# Editing an antibody against a Flavobacterium acyl carrier protein

The target is an acyl carrier protein from an unclassified Flavobacterium.

Target sequence: MDKAEFIEKVKEQFLDPVDDLGFDDNFRDFGSYDSLTGMTIMVMIKDEFGYDITEADYRNQKTIQQLFDLVTSRTA

Starting antibody Fv, numbered sequentially along each chain: VH: QVQLVQSGPEVKKPGTSMKISCKASGFTNDHYLIQWVRQARGQRLEWIGWIHIRKGYTNYAQKFQERVTITRDMSTSTAYMELSSLRSEDTAVYYCAALEDLDIGLEYWGQGTLVTVSS VL: DIQMTQSPSSLSASVGDRVTITCRASQSISNKVNWYQQKPGRAPKLLIYATSNLQSGVPSRFSGSGSGTDFTLTISSLQPEDFATYYCQQITWSQLTFGQGTKLEIK

Modelled complex:
Amino acid sequence: MDKAEFIEKVKEQFLDPVDDLGFDDNFRDFGSYDSLTGMTIMVMIKDEFGYDITEADYRNQKTIQQLFDLVTSRTA
Amino acid sequence: QVQLVQSGPEVKKPGTSMKISCKASGFTNDHYLIQWVRQARGQRLEWIGWIHIRKGYTNYAQKFQERVTITRDMSTSTAYMELSSLRSEDTAVYYCAALEDLDIGLEYWGQGTLVTVSS
Amino acid sequence: DIQMTQSPSSLSASVGDRVTITCRASQSISNKVNWYQQKPGRAPKLLIYATSNLQSGVPSRFSGSGSGTDFTLTISSLQPEDFATYYCQQITWSQLTFGQGTKLEIK
């Protein structure tokens, strides 16, 4: 999965559309992000990459770019 | 006035499956999880898994991964939990509970469904 | 996987006593630790969420504290209606883990 596909899958987890969310934005500041949005992003990562991301590792990532870099480094 | 109403008690034979329902009402939207938890007589609460009602994503406890399927029907706001290959140690009260925020616990619980597995 | 170990598994106390129940996680966890009260034949009732926050409608004699691996539930002045089993719970996106429970009996 490339970075462009990854950000689209992350955007799909939001309750409302977040078309303007970019790779360098803090995704927790967008739309209606809440703890359930975070849970579904973590499930998407498990389903798409087979990576059981910890809450601590997830919490430390502020941007889509950081999250993508972490996920691909753990699954390459 | 959130309310979770579960299907009635069941008696099952070993080796069969059971499927119980949890109908939710009083939520303002479909952005919540339904958790499934069971409790055998005199035992601790044991988590089975959850489903996000809007998104349909599921997550299962490892112990149940190969035997459980959790589904939902968005049009009726109903979650279902099916457990296959039943055995006597699956005899328990099965609860559904709702989670709206990971920072808050399980505030809303169904009444419980007794499932008895006996030959 | 994270395990939650409660102590004691049962206790007897008198009306008016201060009661403390502890819960230990098998590894350091966040403050997302909840406490539930359960009476026979009933679903659990949420008392405390996120370690120390009192759920609406729960009497102020209940309180929670802790961090890391050690968490406590305290009842400052035990009442007759507090006869029940108490469960701690840690919650993450991937796992909900309950303690074994503590049965509180009134002398």

All structures and changes in binding here are computed, not measured.

## Step 1: VH Tyr32 to Thr and VH Leu99 to Gly

VH Tyr32, in CDR-H1, grazes the target's Leu36, while VH Leu99, in CDR-H3, rests against its Met39. Predicted binding deteriorates sharply after these edits, and no reliable complex emerges. Shrinking both side chains may remove support for the binding loops.

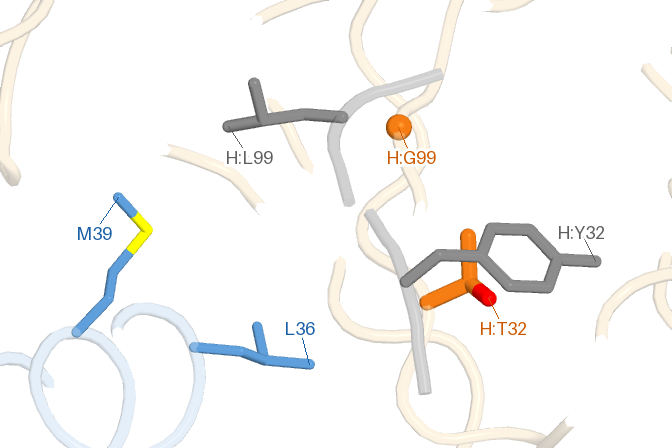
VH Tyr32 to Thr and Leu99 to Gly near target Leu36 and Met39, with old side chains gray, new ones orange and target residues blue. Here and below, any dashes link polar atoms that lie close in one sampled model; the text follows the consensus of the predictions, so the two can differ.

## Step 2: VH His31 to Tyr

VH His31, in CDR-H1, touches the target's Leu15 and Leu36 and hydrogen-bonds to its Asp34. The change is predicted to help binding, and it enters the baseline.

Tyrosine keeps both leucine contacts and trades the Asp34 bond for one to the backbone of target Gln13. Its longer ring probably suits a patch where hydrophobic side chains lie beside available backbone groups. The gain comes despite VL Thr92 and Trp93 each losing a contact.

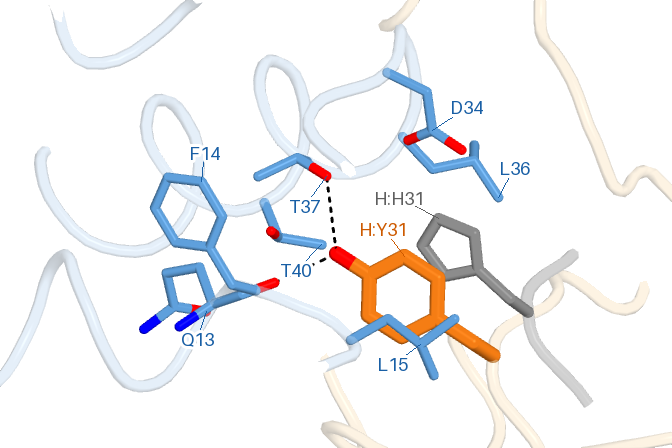
VH His31 to Tyr among target Gln13, Leu15, Asp34 and Leu36.

## Step 3: VH Asn29 to Ile and VH Tyr57 to Asn

VH Asn29, in CDR-H1, only brushes target Leu15. VH Tyr57, in CDR-H2, lies against target Gln13, Thr40 and Val43, hydrogen-bonding to Gln13. The edited binder is expected to lose a great deal of affinity relative to the baseline, and its placement becomes uncertain. Asparagine is probably too small to cover the surface the ring does, though Ile29 may contribute.

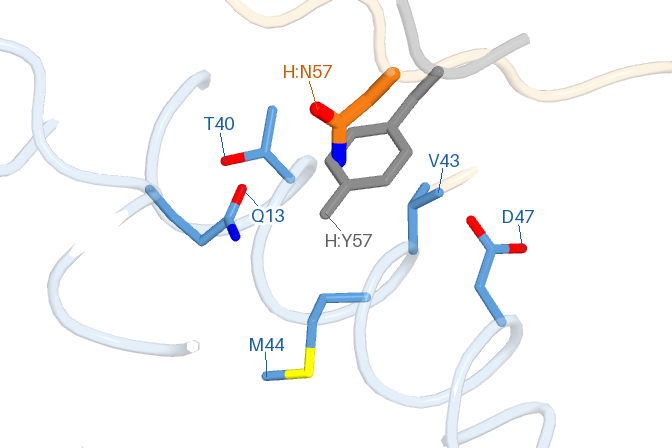
VH Tyr57 to Asn near target Gln13, Thr40 and Val43.

## Step 4: VH Tyr57 to Trp and VH Leu102 to Ile

VH Tyr57 still spans target Gln13, Thr40 and Val43. VH Leu102, in CDR-H3, contacts target Ser35 and Leu36, with a backbone hydrogen bond to Ser35. Modelled binding is far weaker, with no dependable structure to inspect. Both edits preserve chemical character, so shape may be the problem: tryptophan is bulkier, and isoleucine branches closer to the backbone.

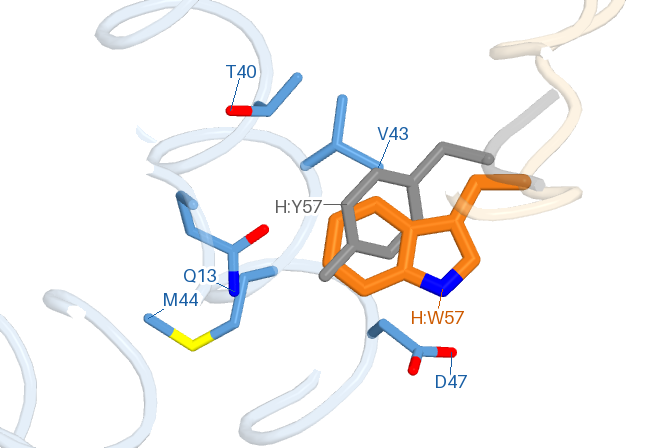
VH Tyr57 to Trp near target Gln13, Thr40 and Val43.

## Step 5: VH Lys55 to Asn and VL Thr92 to Phe

VH Lys55, in CDR-H2, hydrogen-bonds to the backbone of target Glu12. VL Thr92, in CDR-L3, has no consistent contact. Together the edits probably improve binding, and both join the baseline.

Asn55 hydrogen-bonds to target Gln13, while Phe92 leans on target Arg59 and bonds to it through its own backbone. VH Tyr57 exchanges its Gln13 bond for one to target Glu48, and VH Tyr31 gains contacts with target Phe14 and Thr37. A short amide suits a glutamine partner, and an aromatic ring suits arginine's flat end, so either edit could be responsible.

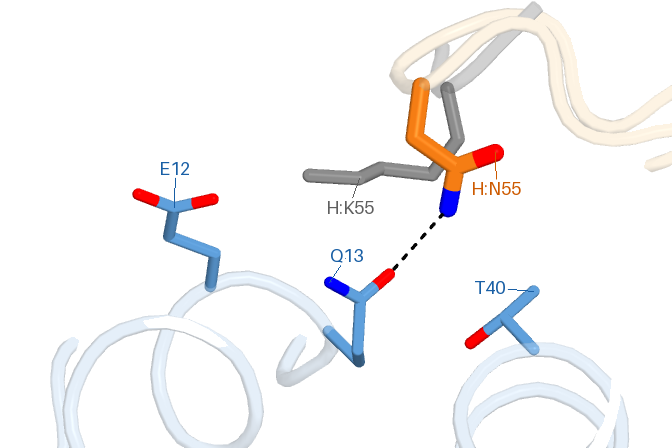
VH Lys55 to Asn beside target Glu12 and Gln13.

## Step 6: VL Ser94 to Leu and VL Leu96 to Phe

In CDR-L3, VL Ser94 hydrogen-bonds to target Glu55 and VL Leu96 touches target Met39. With these edits, the complex is predicted to form about as readily as before, so the baseline stays.

Leu94 reaches the target's hydrophobic Met39, Met42 and Val43, and Phe96 keeps the Met39 contact. But the Glu55 bonds disappear, as do VH Trp50's contact with Met39 and VL Phe92's bond to Arg59. Gains and losses plausibly cancel.

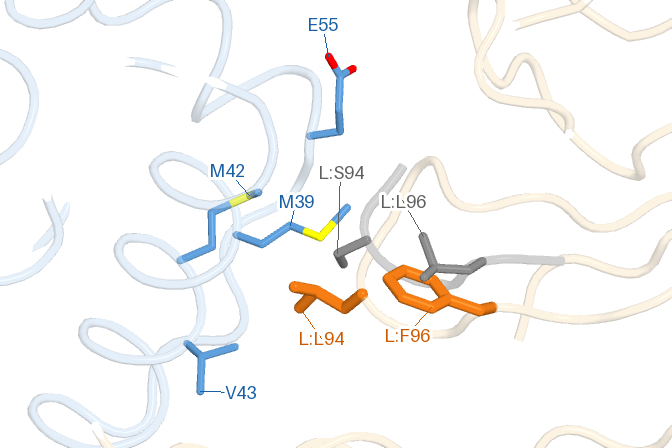
VL Ser94 to Leu and Leu96 to Phe with target Met39, Met42, Val43 and Glu55.

## Step 7: VH Leu102 to Ile and VL Ser94 to Leu

VH Leu102 now covers target Ser35, Leu36 and Met39, and VL Ser94 bonds to target Glu55. Computed binding deteriorates, and neither edit is kept.

Leu94 finds the same hydrophobic patch, but Ile102 retains only Ser35, and neighboring VH Asp103 loses its hydrogen bonds to that serine. Since Leu94 was tolerated in step 6, isoleucine's poorer fit is the likelier cause.

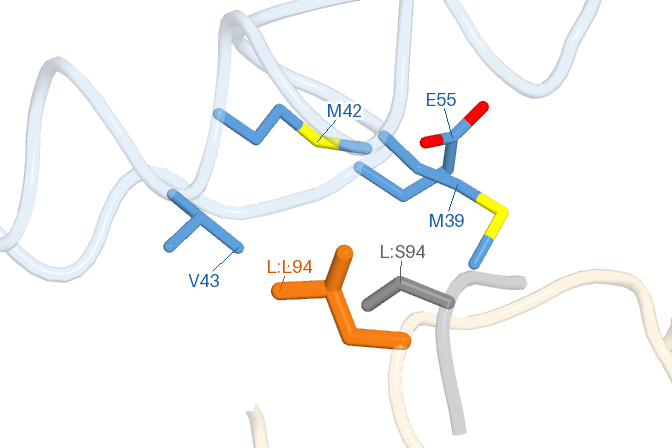
VL Ser94 to Leu with target Met39, Met42, Val43 and Glu55.

## Step 8: VH Leu33 to Met and VH Tyr57 to Asn

VH Leu33, in CDR-H1, touches target Leu36. VH Tyr57 now lies along target Val43, Met44 and Asp47 and bonds to Glu48. The pair is predicted to hurt binding badly, leaving no trustworthy arrangement of the complex. The echo of step 3 points toward Asn57, although Met33 is not cleared.

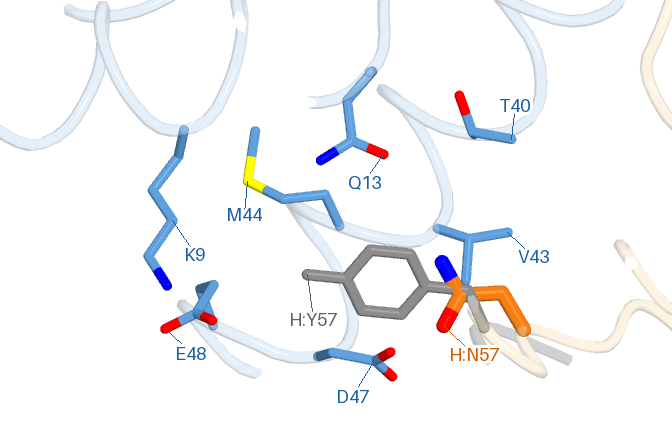
VH Tyr57 to Asn near target Val43, Met44, Asp47 and Glu48.

## Step 9: VH Asn55 to Asp and VL Leu96 to Tyr

VH Asn55 bonds to target Gln13, and VL Leu96 sits against target Met39. This binder is expected to fall far below the baseline in affinity, and it cannot be placed with confidence. Aspartate may bring an unwelcome negative charge near target Glu12, while tyrosine may force a hydroxyl into a hydrophobic spot that tolerated phenylalanine.

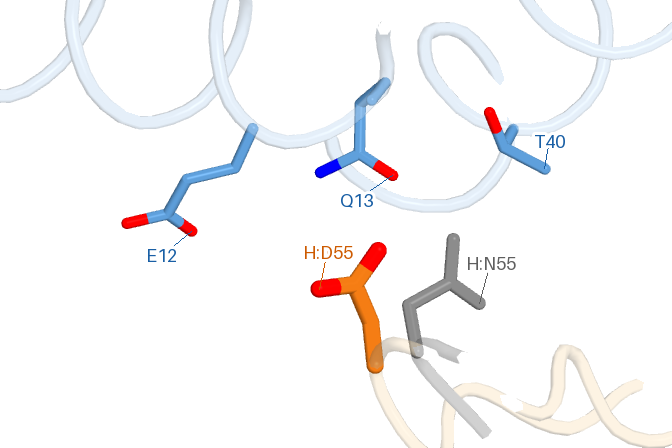
VH Asn55 to Asp beside target Glu12 and Gln13.

## Step 10: VH Tyr57 to Trp and VH Leu99 to Asp

VH Tyr57 runs along the target helix from Val43 to Glu48, while VH Leu99 just reaches target Leu36. Predicted binding is much weaker, again without a reliable structure. Tryptophan may fit poorly, as suspected in step 4, and burying aspartate near a leucine would also be costly.

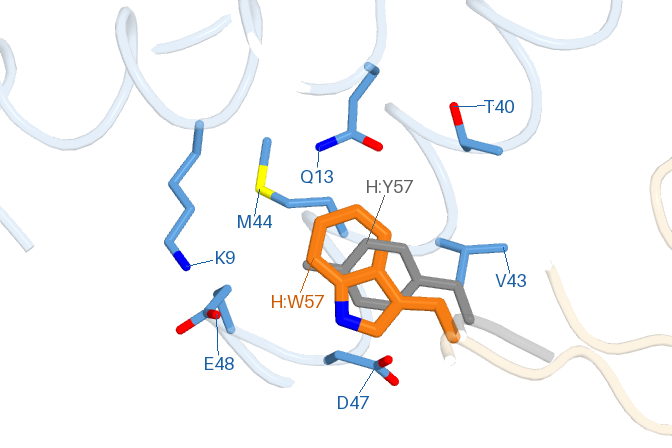
VH Tyr57 to Trp near target Val43, Met44, Asp47 and Glu48.

## Step 11: VH Arg54 to Ile and VH Tyr57 to Phe

VH Arg54, in CDR-H2, hydrogen-bonds to the backbone of the target's loop residues Phe14 and Leu15. VH Tyr57 contacts target Val43, Met44 and Asp47 and bonds to Glu48. The edits probably impair binding severely.

Ile54 makes no lasting contact, and Phe57 keeps only Val43 and Met44. Neither new side chain can donate a hydrogen bond, which suggests that hydrophobic contact alone is insufficient here.

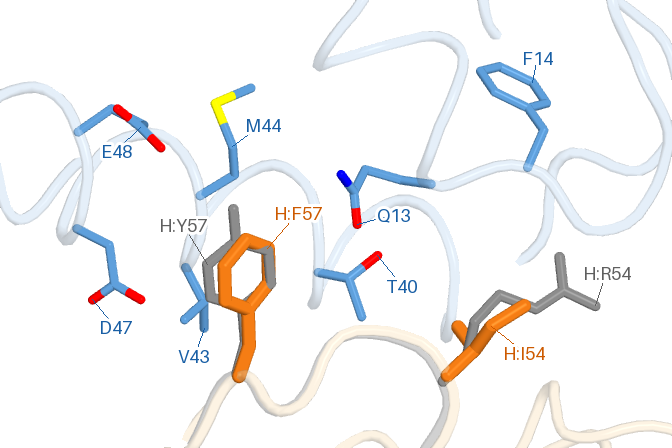
VH Arg54 to Ile and Tyr57 to Phe with target Phe14, Val43, Met44 and Glu48.

## Step 12: VH Tyr31 to His and VL Phe92 to Thr

Both edits restore starting residues. VH Tyr31 contacts target Gln13, Phe14, Leu15 and Leu36, with hydrogen bonds to Gln13 and Thr37, and VL Phe92 engages target Arg59. The modelled complex forms less readily.

His31 regains the Asp34 bond but loses Gln13, Phe14 and Thr37, while Thr92 only skims target Met39 and Glu55. The larger rings seem to reach surface that the original residues miss.

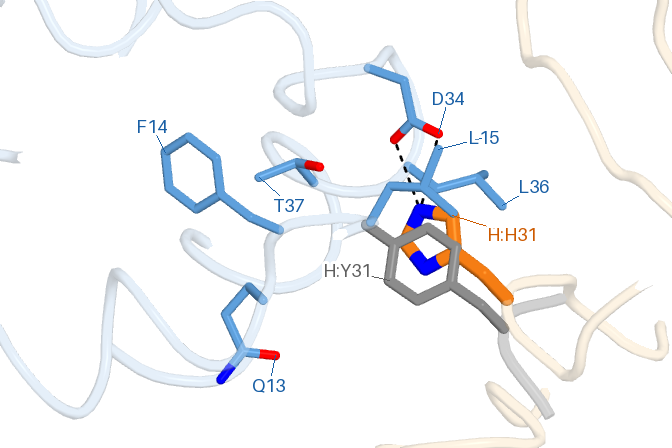
VH Tyr31 to His among target Gln13, Phe14, Asp34 and Thr37.

## Step 13: VH Asn59 to Arg and VH Leu102 to Met

VH Asn59, in CDR-H2, touches target Val43, and VH Leu102 covers target Ser35, Leu36 and Met39. Predicted binding deteriorates greatly.

Arg59 of VH forms a salt bridge with target Asp52 but also approaches the positive Lys46. Met102 keeps only Met39, and VH Tyr57 loses its Glu48 bond. Repulsion and lost packing probably outweigh the new ion pair.

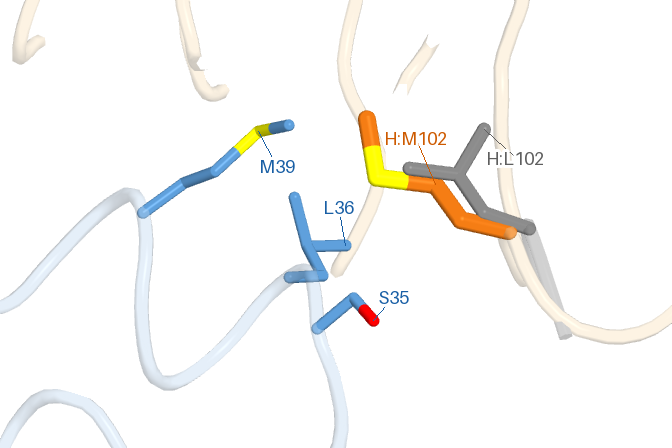
VH Leu102 to Met near target Ser35, Leu36 and Met39.

## Step 14: VH Tyr57 to Arg and VH Leu102 to Pro

VH Tyr57 lies against target Val43 and Met44 and reaches the acidic Asp47 and Glu48. VH Leu102 meets target Ser35, Leu36 and Met39. These changes are predicted to hurt binding.

Arg57 keeps the hydrophobic contacts and forms salt bridges with both acids, but comes close to target Lys9. Pro102 touches Asp34 and Leu36, giving up Ser35 and Met39. Either the nearby positive charge or a stiffer CDR-H3 could explain the loss.

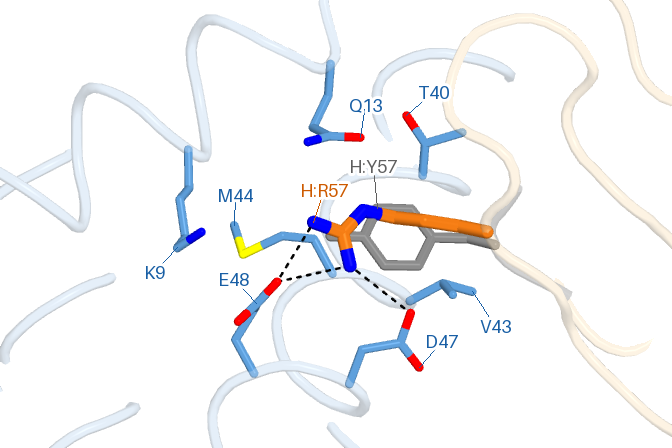
VH Tyr57 to Arg with target Lys9, Val43, Met44, Asp47 and Glu48.

## Step 15: VH Tyr31 to His and VL Ser94 to Asp

VH Tyr31 bridges the target's Gln13 to Leu15 stretch and its Leu36 and Thr37. VL Ser94 bonds to target Glu55. The binder is expected to lose affinity relative to the baseline.

His31 again covers less surface, and Asp94 loses the Glu55 bonds while sitting near the like-charged target Asp52. Both probably contribute.

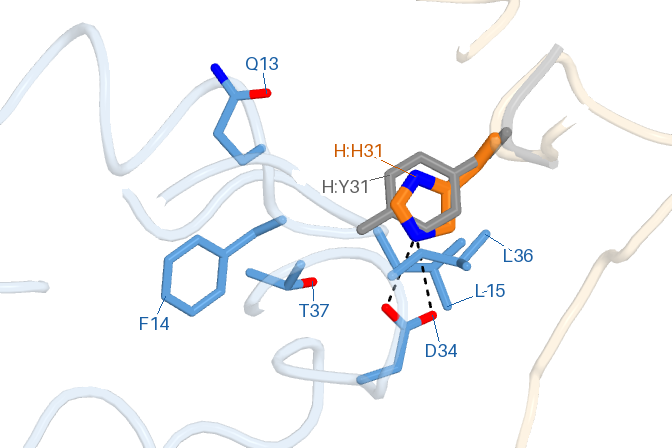
VH Tyr31 to His among target Gln13, Leu15, Asp34 and Thr37.

## Step 16: VL Trp93 to Gly and VL Ser94 to Leu

VL Trp93, in CDR-L3, rests against target Glu55, to which VL Ser94 hydrogen-bonds. Predicted binding is stronger, and both edits enter the baseline.

Gly93 hardly meets the target. Leu94 settles against Met39, Met42 and Val43 and, unlike in steps 6 and 7, keeps a backbone bond to Glu55. VH Leu33 also regains target Met39. Glycine may give the loop the freedom to make both kinds of contact at position 94, though neither edit is tested alone.

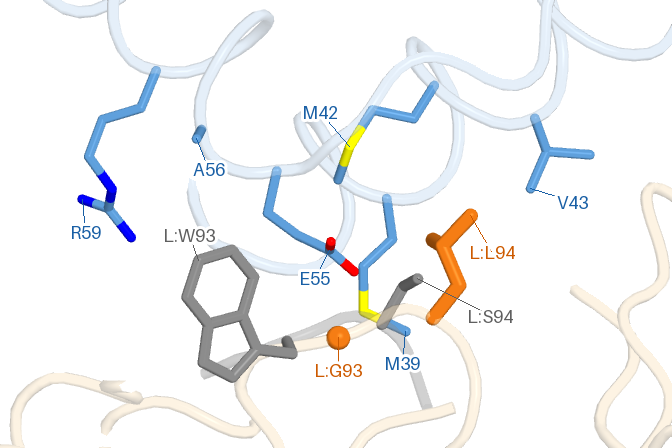
VL Trp93 to Gly and Ser94 to Leu with target Met39, Met42, Val43 and Glu55.

## Step 17: VH Tyr57 to Arg and VL Gly93 to Glu

VH Tyr57 contacts target Val43, Met44 and Asp47, while VL Gly93 skims target Met39 and Glu55. The edits probably impair binding.

Arg57 again pairs with Asp47 and Glu48 at the price of nearing target Lys9, and Glu93 finds no steady partner. VH Leu33 and Trp50 both lose Met39, so the salt bridges appear not to compensate for a looser hydrophobic center.

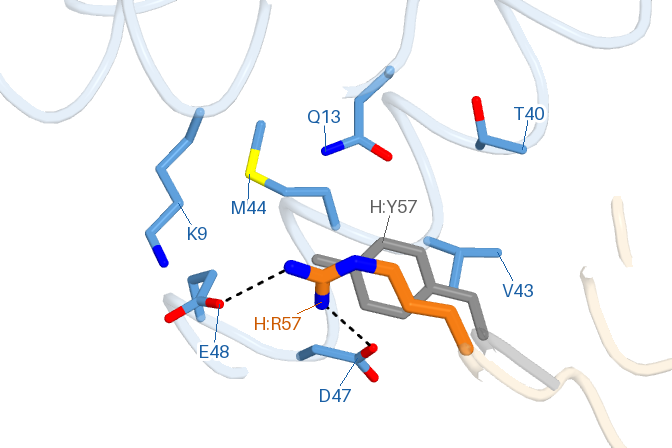
VH Tyr57 to Arg with target Lys9, Asp47 and Glu48.

## Step 18: VH Tyr31 to Val and VL Leu96 to Tyr

VH Tyr31 lies across target Gln13, Phe14, Leu15 and Leu36 and bonds to Thr37. VL Leu96 touches target Met39. The complex is predicted to form far less readily, and its geometry is unresolved. Valine lacks tyrosine's reach and hydroxyl, but Tyr96 also featured in the large loss at step 9, so either may be responsible.

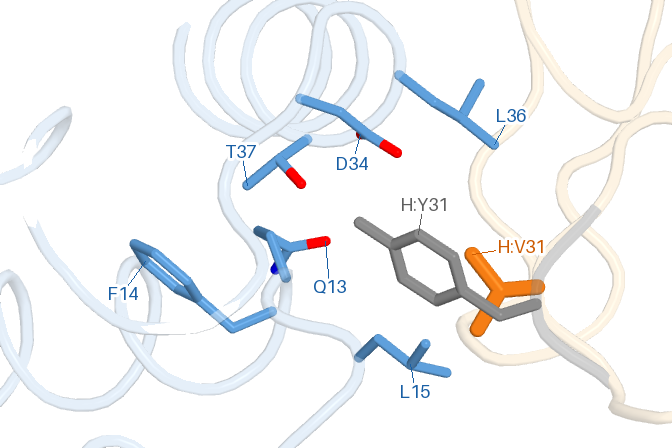
VH Tyr31 to Val among target Gln13, Phe14, Leu15, Leu36 and Thr37.

## The final design

The best design is the baseline from step 16, carrying VH His31 to Tyr, VH Lys55 to Asn, VL Thr92 to Phe, VL Trp93 to Gly and VL Ser94 to Leu. It is predicted to bind far better than the starting antibody, with a confidently modelled interface.

Final sequences: VH: QVQLVQSGPEVKKPGTSMKISCKASGFTNDYYLIQWVRQARGQRLEWIGWIHIRNGYTNYAQKFQERVTITRDMSTSTAYMELSSLRSEDTAVYYCAALEDLDIGLEYWGQGTLVTVSS VL: DIQMTQSPSSLSASVGDRVTITCRASQSISNKVNWYQQKPGRAPKLLIYATSNLQSGVPSRFSGSGSGTDFTLTISSLQPEDFATYYCQQIFGLQLTFGQGTKLEIK

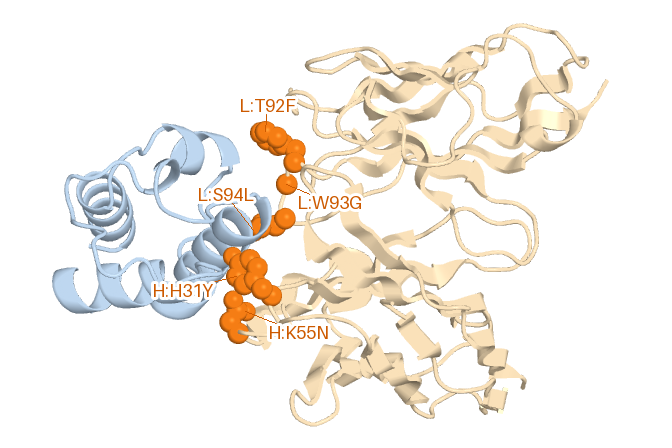
The whole final complex, with the target pale blue, the binder pale orange and side chains that differ from the start as orange spheres.

## What this target wants

The predictions favor hydrophobic coverage of the target's helical Leu36, Met39, Met42 and Val43, supplied by VH Leu33, Trp50 and Leu102 and VL Leu94 and Leu96. Leu94 comes out ahead only alongside VL Gly93.

Around that center, they favor aromatic rings and well-placed hydrogen bonds. The clearest case, and the only edit tested alone, is tyrosine at VH 31, reaching target Gln13 to Leu15 and Thr37. VH Arg54 bonds to the target's loop backbone, VH Asn55 to Gln13 and VH Asp103 to Ser35. VH Tyr57 covers target Val43, Met44 and Asp47, and VL Phe92 meets target Glu55 and Arg59.

They disfavor every tested design that replaces VH Tyr57, Leu99 or Leu102, or puts tyrosine at VL 96, although each of those edits comes with a partner. They also argue against adding acids near the target's Glu12 or Asp52, and against arginines whose salt bridges bring them close to its Lys9 or Lys46.